Engineer: Which surface of the target does this binder cover? The target is a cofilin-2-like protein from Cypriniformes, and the design is a 70-residue minibinder.

Target sequence: MASGVAISDEVVYHYNAIRVRQTGTEVGQRFKLVVMCLSKDQKSIVVDVENCLKVKDVGNSDVLKQILSKLPTNECRYALYDCSYASMESVKEDLVFILSAPENASLKSRMVYASSKAGLKAKMPGLKFEWQINEPADREASCLVEKLGGKVMVKSLEGIRVDQ

Starting binder sequence: QQQQQEREFAEFFFAAFEDLLQEYQQNARSRYGGEDGYEEDFYELEQEFERQAEWMTQLFEEFIRENEEQ

Structure prediction before any mutation:
Amino acid sequence: MASGVAISDEVVYHYNAIRVRQTGTEVGQRFKLVVMCLSKDQKSIVVDVENCLKVKDVGNSDVLKQILSKLPTNECRYALYDCSYASMESVKEDLVFILSAPENASLKSRMVYASSKAGLKAKMPGLKFEWQINEPADREASCLVEKLGGKVMVKSLEGIRVDQ
Amino acid sequence: QQQQQEREFAEFFFAAFEDLLQEYQQNARSRYGGEDGYEEDFYELEQEFERQAEWMTQLFEEFIRENEEQ
């Protein structure tokens, strides 16, 4: 049973834009992070344009901290994060679906985001990794490494060694 | 008003839980539906389901506590 929340066409457009590497598209113009939220009338999931990041907007410092700075600690958000990490064999880029439903967000908001997640994911097929953030500890890099397959699979995350 | 809020919250909770269960079942079919499915791979999927179910149960318990204090 769906929550009745619709998924805006803009969300599907951004999902395709962050997922598909298009020929001729400059690397800096690719999305690094797409943030989504409920509309004010709570009838649809829309893109949170102000909090989206393109590759060119991400500085040289701790990339994960920059990504997380776009997810409020007192409000819920969904996000798609184009995560760059290295295994023993290669550097990989994979989409991570994030549900950020922090304990400081209202109870009603956390439940609406929980109940709407499946409908949203149905519009974004092929996502392999999920990262649910509820507590401050869930924002640690080690938690994301675990979601990506643990230290056996992940030797560095966004250029920072995590296997040590 | 308290009873209506409880009914609305229960409906959200059960809808979200039903969606979680359907997702778990779909993932089990797609990953482990063949002859080569193994218990250790299924264990990781089951643990993720249990973790999310526990979180949703905690949301429900929190709602009950807030309404009892009203």
């Amino acid at each position: 049973m769906a929550s009745g929340v619709a998924i805006s066409d803009e969300v599907v457009y951004h999902y395709n834009a962050i997922r598909v590497r298009q020929t001729g598209t400059e690397v800096g113009q690719r999305f690094k992070l797409v943030v989504m939220c409920l509309s004010k009338d709570q009838k649809s999931i829309v893109v949170d344009v102000e909090n989206c990041l393109k590759v060119k907007d991400v500085g040289n410092s701790d990339v994960l901290k920059q990504i997380l700075s776009k997810l409020p600690t007192n409000e819920c958000r969904y996000a798609l994060y184009d995560c760059s990490y290295a295994s023993m064999e290669s550097v990989k880029e994979d989409l991570v679906f994030i549900l950020s439903a922090p304990e400081n967000a209202s109870l009603k908001s956390r439940m609406v985001y929980a109940s709407s997640k499946a409908g949203l994911k149905a519009k974004m097929p092929g996502l392999k990794f999920e990262w649910q953030i509820n507590e401050p500890a869930d924002r640690e890099a080690s938690c994301l490494v675990e979601k990506l397959g643990g230290k056996v699979m992940v030797k560095s995350l966004e250029g920072i060694r995590v296997d040590q | 008003q308290q009873q209506q809020q409880e009914r609305e919250f229960a409906e959200f909770f059960f809808a979200a839980f039903e969606d979680l269960l359907q997702e778990y079942q779909q993932n089990a079919r797609s990953r482990y539906g063949g002859e080569d499915g193994y218990e250790e791979d299924f264990y990781e999927l089951e643990q993720e389901f249990e973790r999310q179910a526990e979180w949703m149960t905690q949301l429900f318990e929190e709602f009950i506590r807030e309404n009892e204090e009203q």

Analyst: The site centres on a helical stretch of the target, from Leu107 to Lys121, which mixes nonpolar and positively charged side chains. Neighbouring strands and loops, including the N-terminus, complete it. Every structure and every effect on binding here is a computed judgment from a predicted interface, not a measurement.

Engineer: The first step is Glu23→Asp, in the binder's first helix. Is binding better afterwards, or not?

Analyst: Not better; it is predicted to be about unchanged. The starting design has no reliable placement on the target, so there are no old contacts to compare. Asp23 forms a salt bridge with the target's Lys121, but that brings no clear gain. The start remains the parent sequence, the best design so far, on which the next replacement is made.

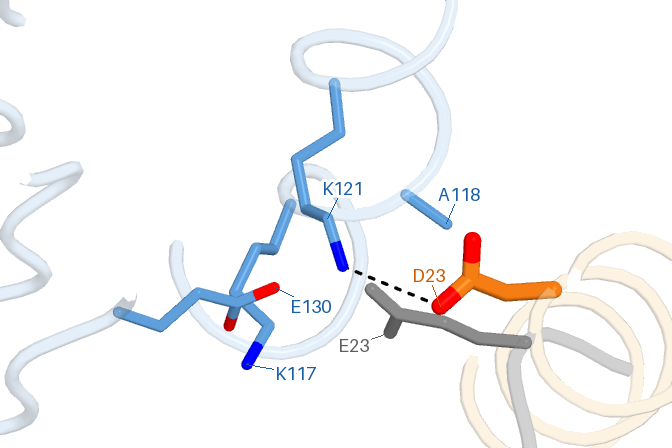
Glu23→Asp is shown with the old side chain in gray, the new one in orange, and target residues Lys117, Ala118, Lys121 and Glu130 in blue. Only one of the repeated predictions is pictured each time, with dashes for its possible hydrogen bonds; a bond that most other predictions lack is treated as absent in the text.

Engineer: True or false: Phe12→Met, also in the first helix, makes this a weaker binder.

Analyst: False, it is predicted to become a far stronger one. Where the parent sequence has no settled position, Met12 now lies against the target's Met111, Val112 and Ser115. A flexible nonpolar chain may fit this patch more easily than a rigid ring does. Met12 is carried forward.

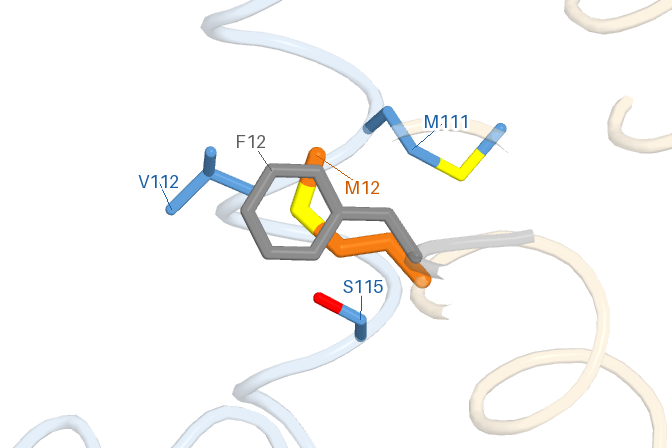
Phe12→Met is shown with target residues Met111, Val112 and Ser115.

Engineer: Does combining Gln2→His, Ala15→Asn and Asn27→Arg, all in the first helix, weaken or strengthen the association?

Analyst: It weakens it greatly in the prediction. Binder position 2 has no lasting contact either way. Ala15 only grazes the target's Met1, whereas Asn15 rests against the target's Ala2. Asn27 has no steady partner, and Arg27 brings a positive charge near the target's Lys121. Crowding, repulsion or asparagine's poor fit in helices could each matter, but the three replacements are not separated. None is kept.

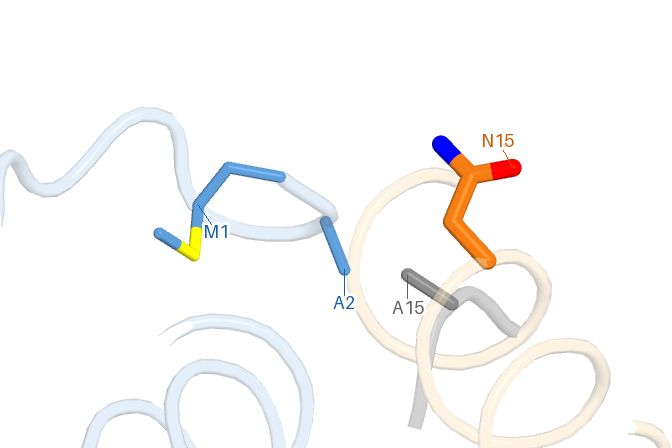
Ala15→Asn is shown with target residues Met1 and Ala2.

Engineer: Is binding lost with Glu23→His?

Analyst: Yes, predicted binding declines sharply. In the parent sequence, Glu23 forms a salt bridge with the target's Lys121, although it also sits near the target's negative Glu130. With histidine, which is mostly uncharged, the binder can no longer be placed reliably. This suggests that the attraction outweighs the nearby repulsion.

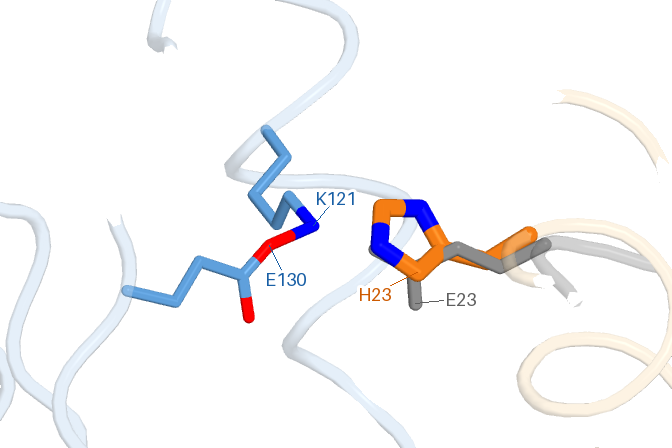
Glu23→His is overlaid on the parent sequence's pose, with target residues Lys121 and Glu130.

Engineer: How does Glu23→Ala alter the interaction?

Analyst: The modelled interaction is greatly diminished. Alanine cannot pair with the target's Lys121, and again no dependable complex emerges. Since alanine is small and suits helices, the missing acidic group is a likelier cause than crowding. Glu23 stays.

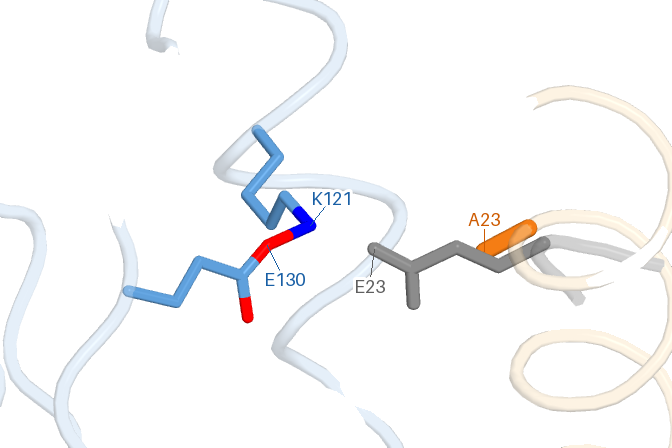
Glu23→Ala is overlaid on the parent sequence's pose, with target residues Lys121 and Glu130.

Engineer: Would Phe9→Leu and Asp19→Gly in the first helix, with Glu62→Asp in the second, count as affinity maturation?

Analyst: No, they erode predicted affinity severely. Phe9 contacts the target's Leu107 and Met111, while Leu9 reaches only Met111. Asp19 rests on the target's Ala118, which Gly19 hardly meets. Asp62 still touches Leu107 but loses Glu62's salt bridge to the target's Arg110. Elsewhere, binder Phe13 leaves Met111, and binder Glu23 gains packing against Lys121. Shortening three side chains plausibly thins the interface, though no single one can be blamed.

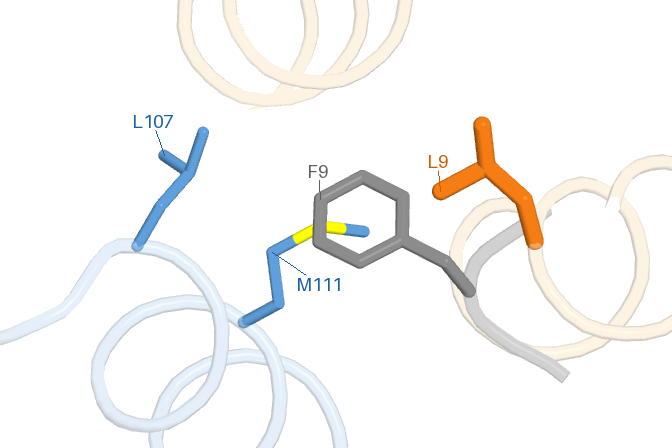
Phe9→Leu is shown with target residues Leu107 and Met111.

Engineer: The next step joins Met12→Tyr and Ala16→His in the first helix with Leu59→Phe in the second. Is binding better, or not?

Analyst: It is not; the prediction is far worse. In the parent sequence, Met12 covers the target's Met111, Val112 and Ser115, Ala16 meets its Ala114 and Ser115, and Leu59 meets its Leu107, Arg110 and Met111. The variant finds no convincing position. Three new rings may be too much bulk against the target helix.

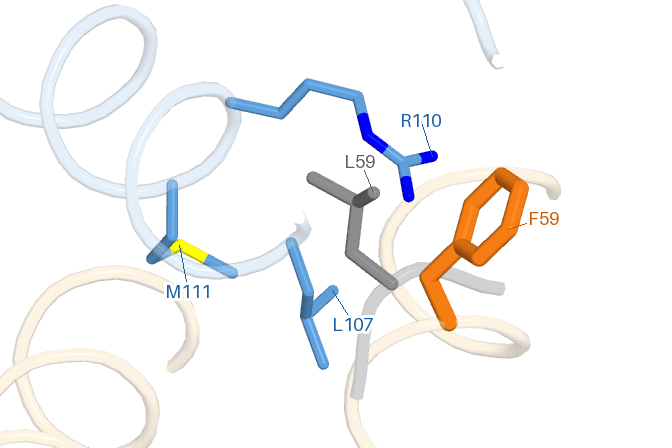
Leu59→Phe is overlaid on the parent sequence's pose, with target residues Leu107, Arg110 and Met111.

Engineer: True or false: Phe9→Ala, Phe13→Tyr and Leu59→Ser together make a weaker binder.

Analyst: True, it is expected to be much weaker. Phe9 and Phe13 from the binder's first helix and Leu59 from its second all converge on the target's Met111. After the replacements, the placement is uncertain. Removing nonpolar bulk and adding hydroxyl groups probably breaks up that hydrophobic cluster, though each replacement's share is unknown.

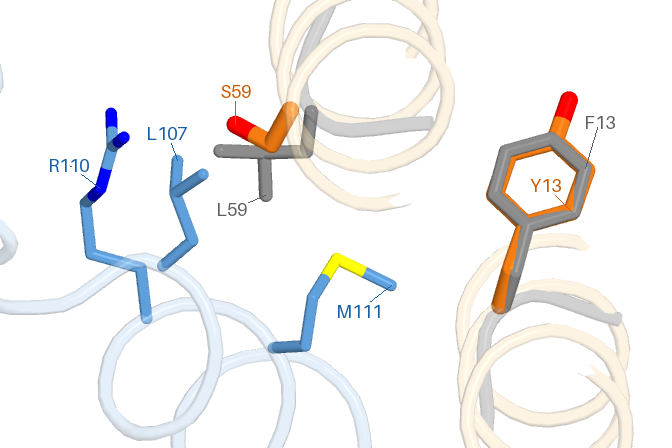
Leu59→Ser and Phe13→Tyr are shown with target residues Leu107, Arg110 and Met111.

Engineer: Does Glu62→Ile weaken or strengthen the association?

Analyst: It does neither to any clear degree in the prediction. Ile62 keeps the contact with the target's Leu107 and gives up the salt bridge with its Arg110. Either that bridge is dispensable, or a more hydrophobic neighbour for Leu107 makes up for it. The parent sequence keeps Glu62.

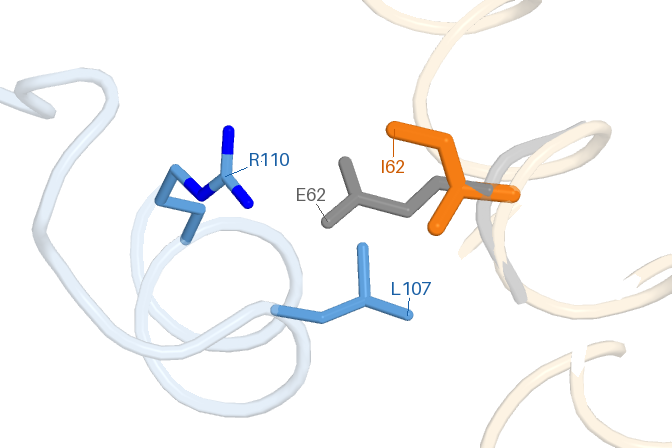
Glu62→Ile is shown with target residues Leu107 and Arg110.

Engineer: Is binding lost with Glu23→Asp, now that the parent sequence carries Met12?

Analyst: Yes, computed binding declines. Like glutamate, Asp23 bridges to the target's Lys121 and lies near its Glu130, and binder Ala15 gains a contact with the target's Ala2. These contacts don't explain the drop, though the shorter side chain may make the bridge less favorable. A replacement that is neutral in one background can carry a cost in another.

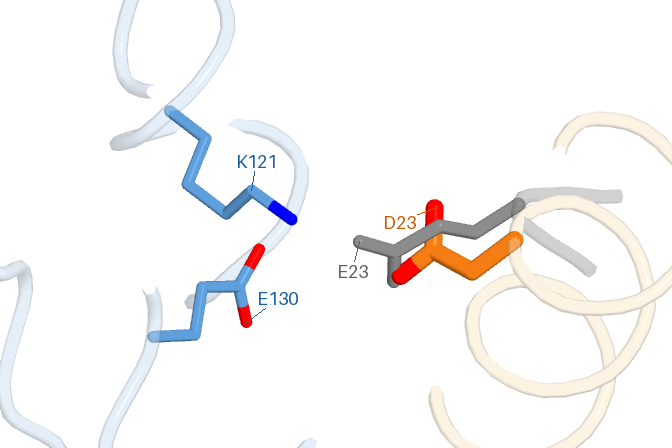
Glu23→Asp is shown with target residues Lys121 and Glu130.

Engineer: State how Phe13→Leu alters the interaction.

Analyst: The predicted interaction is diminished. Leu13 still touches the target's Met111, but its neighbours rearrange. Binder Phe9 trades the target's Leu107 for Lys108, binder Met12 trades Met111 for Ser3, and binder Trp55 picks up the target's Leu99. The larger ring may fill the space beside Met111 better, and Phe13 stays.

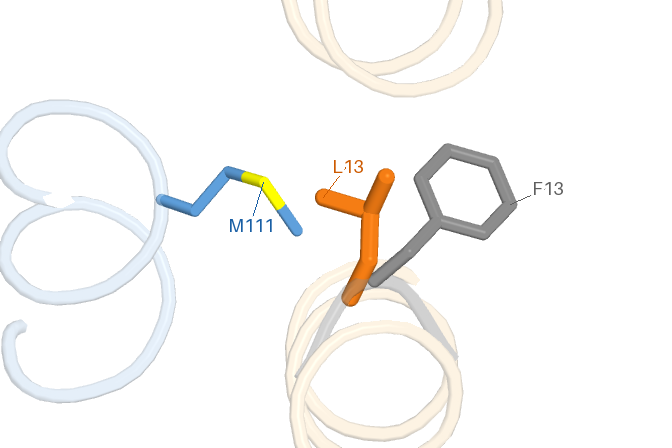
Phe13→Leu is shown with target residue Met111.

Engineer: Would Glu62→Phe be considered an affinity-maturing change?

Analyst: No, it heavily erodes expected affinity. Glu62 sits against the target's Leu107 and pairs with its Arg110, whereas the variant has no trustworthy docked arrangement. Losing the charge is unlikely to be the whole reason, since isoleucine is tolerated here. The size or shape of the ring is the more plausible problem.

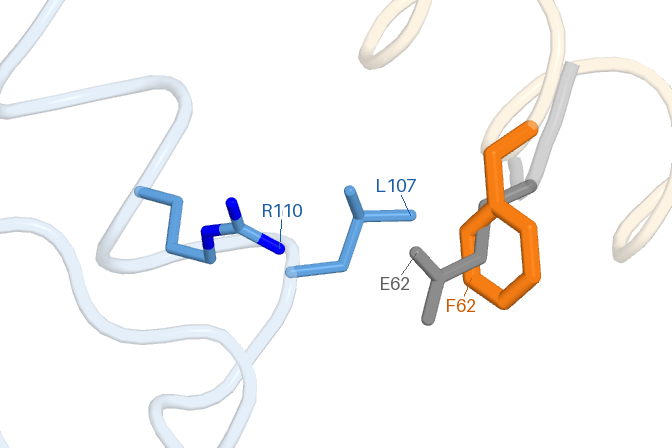
Glu62→Phe is shown with target residues Leu107 and Arg110.

Engineer: Is binding better after Glu48→Arg, in the second helix, or not?

Analyst: No, it is predicted to be worse. Glu48 forms a salt bridge with the target's Lys147. Arg48 loses it and only brushes the target's Glu130, while binder Trp55 gains a contact with the target's Leu99. Reversing the charge seems to give up one ion pair without making another, and Glu48 is retained.

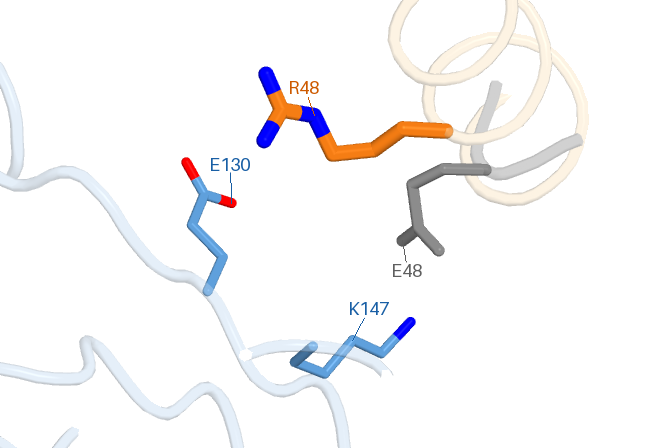
Glu48→Arg is shown with target residues Glu130 and Lys147.

Engineer: True or false: Met12→Leu and Ala16→Gln, with Gln52→Asn in the second helix, make a weaker binder.

Analyst: True, far weaker as modelled. In the parent sequence, Met12 and Ala16 lie along the target helix around Ser115, and Gln52 hydrogen-bonds to the target's Lys117. The variant cannot be positioned with any certainty. Branching at 12, extra bulk at 16 or shorter reach at 52 could each be responsible.

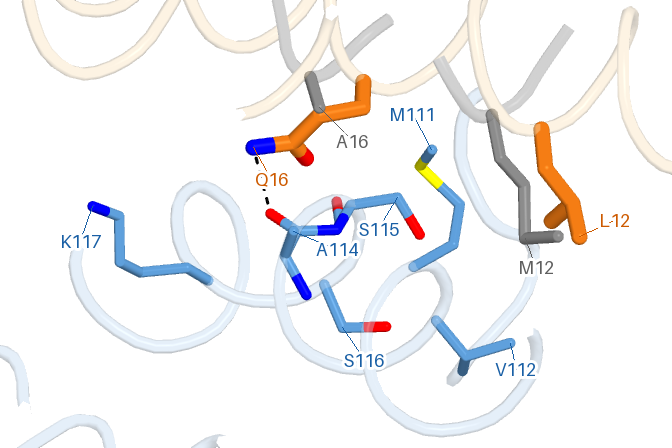
Met12→Leu and Ala16→Gln are shown with target residues Met111, Val112, Ala114, Ser115, Ser116 and Lys117.

Engineer: Does the variant with Met12→Trp, Ala15→Gln and Glu23→Ala weaken or strengthen the association?

Analyst: It greatly weakens the predicted association. The parent sequence has Met12 on the target helix, Ala15 skimming the target's Met1 and Glu23 paired with its Lys121; the variant has no well-defined placement. Glu23→Ala is already very damaging alone, so this step says little about the other two replacements.

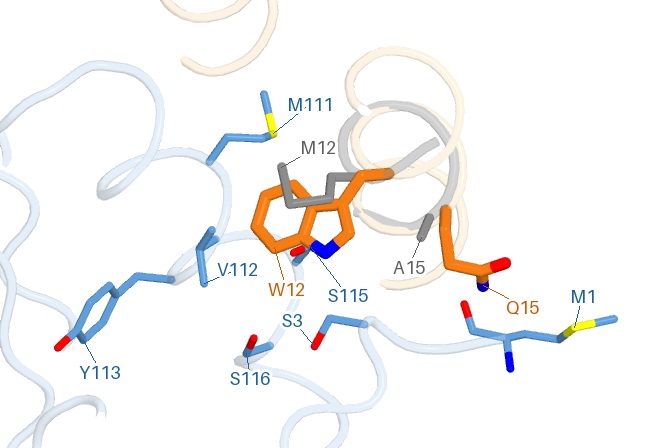
Met12→Trp and Ala15→Gln are overlaid on the parent sequence's pose, with target residues including Met1, Ser3, Met111, Val112 and Ser115.

Engineer: Is binding lost with Ala16→Gly and Asn27→Arg, plus Glu40→Phe in the binder's loop?

Analyst: No, a large gain is predicted, and all three are carried forward. Ala16 rests on the target's Ala114 and Ser115, whereas Gly16 only grazes Ser115. Arg27 puts a like charge near the target's Lys121, where Asn27 has no regular contact. Binder position 40 has no steady target contact before or after.

The binder also shifts. Its Phe9 leaves the target's Leu107 and gains Lys108 and Val112, and its Phe13 gains Ser115. Its Met12 loses Met111, and its Asp19 loses Ala118. Removing the methyl group at 16 may let the helix settle differently, but no variant isolates that, and the new residues' own contacts don't explain the gain.

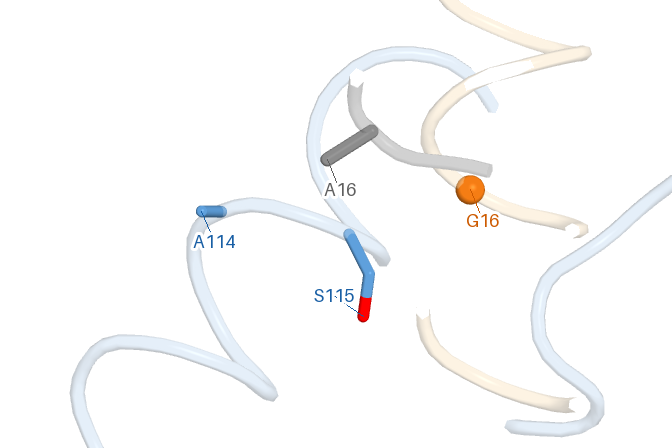
Ala16→Gly is shown with target residues Ala114 and Ser115.

Engineer: Which design is the best overall?

Analyst: That one, carrying Phe12→Met, Ala16→Gly, Asn27→Arg and Glu40→Phe. It is predicted to bind far better than the start, with a confidently modelled interface.

Final sequence: QQQQQEREFAEMFFAGFEDLLQEYQQRARSRYGGEDGYEFDFYELEQEFERQAEWMTQLFEEFIRENEEQ

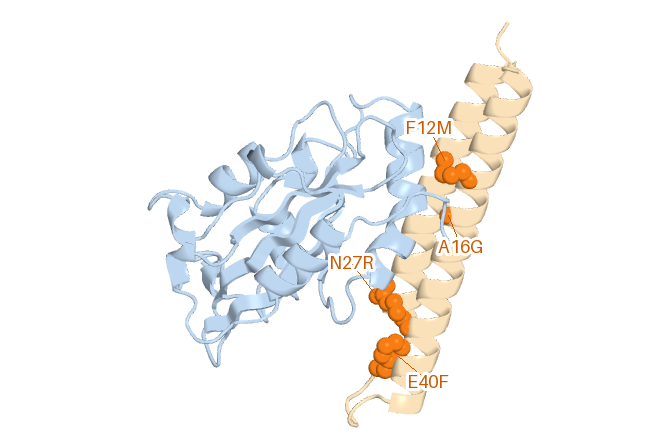
The whole final complex is shown with the target in pale blue, the binder in pale orange, and side chains that differ from the start as orange spheres.

Engineer: What does this target want from a binder?

Analyst: The predictions favor a nonpolar face around the target's Met111, supplied by binder Phe9, Phe13, Leu59 and Phe63, with Met12 on the target's adjacent Val112. Methionine does much better than phenylalanine at 12, while phenylalanine does better than leucine at 13. Binder Met56 covers the target's Ala114 and Ser115, and binder Trp55 spans Leu99, Ala101, Ala114, Gln132 and Asn134. Positions 55, 56 and 63 are never varied, so their value is inferred from contacts alone.

Around that face, the predictions favor glutamate at binder position 23 to pair with the target's Lys121, and probably a very small residue at 16. Binder Gln52 hydrogen-bonds to the target's Lys117 and Gln132. Glutamate is preferred to arginine at 48, although its bridge to the target's Lys147 is absent from the final pose. Binder Glu62 and Glu66 cover the target's Leu107, and isoleucine also serves at 62.

The predictions disfavor removing or shortening the acidic side chain at 23, and placing phenylalanine at 62. Less certainly, because those replacements come in groups, they also disfavor adding bulk at 16 or stripping nonpolar side chains from the cluster around the target's Met111.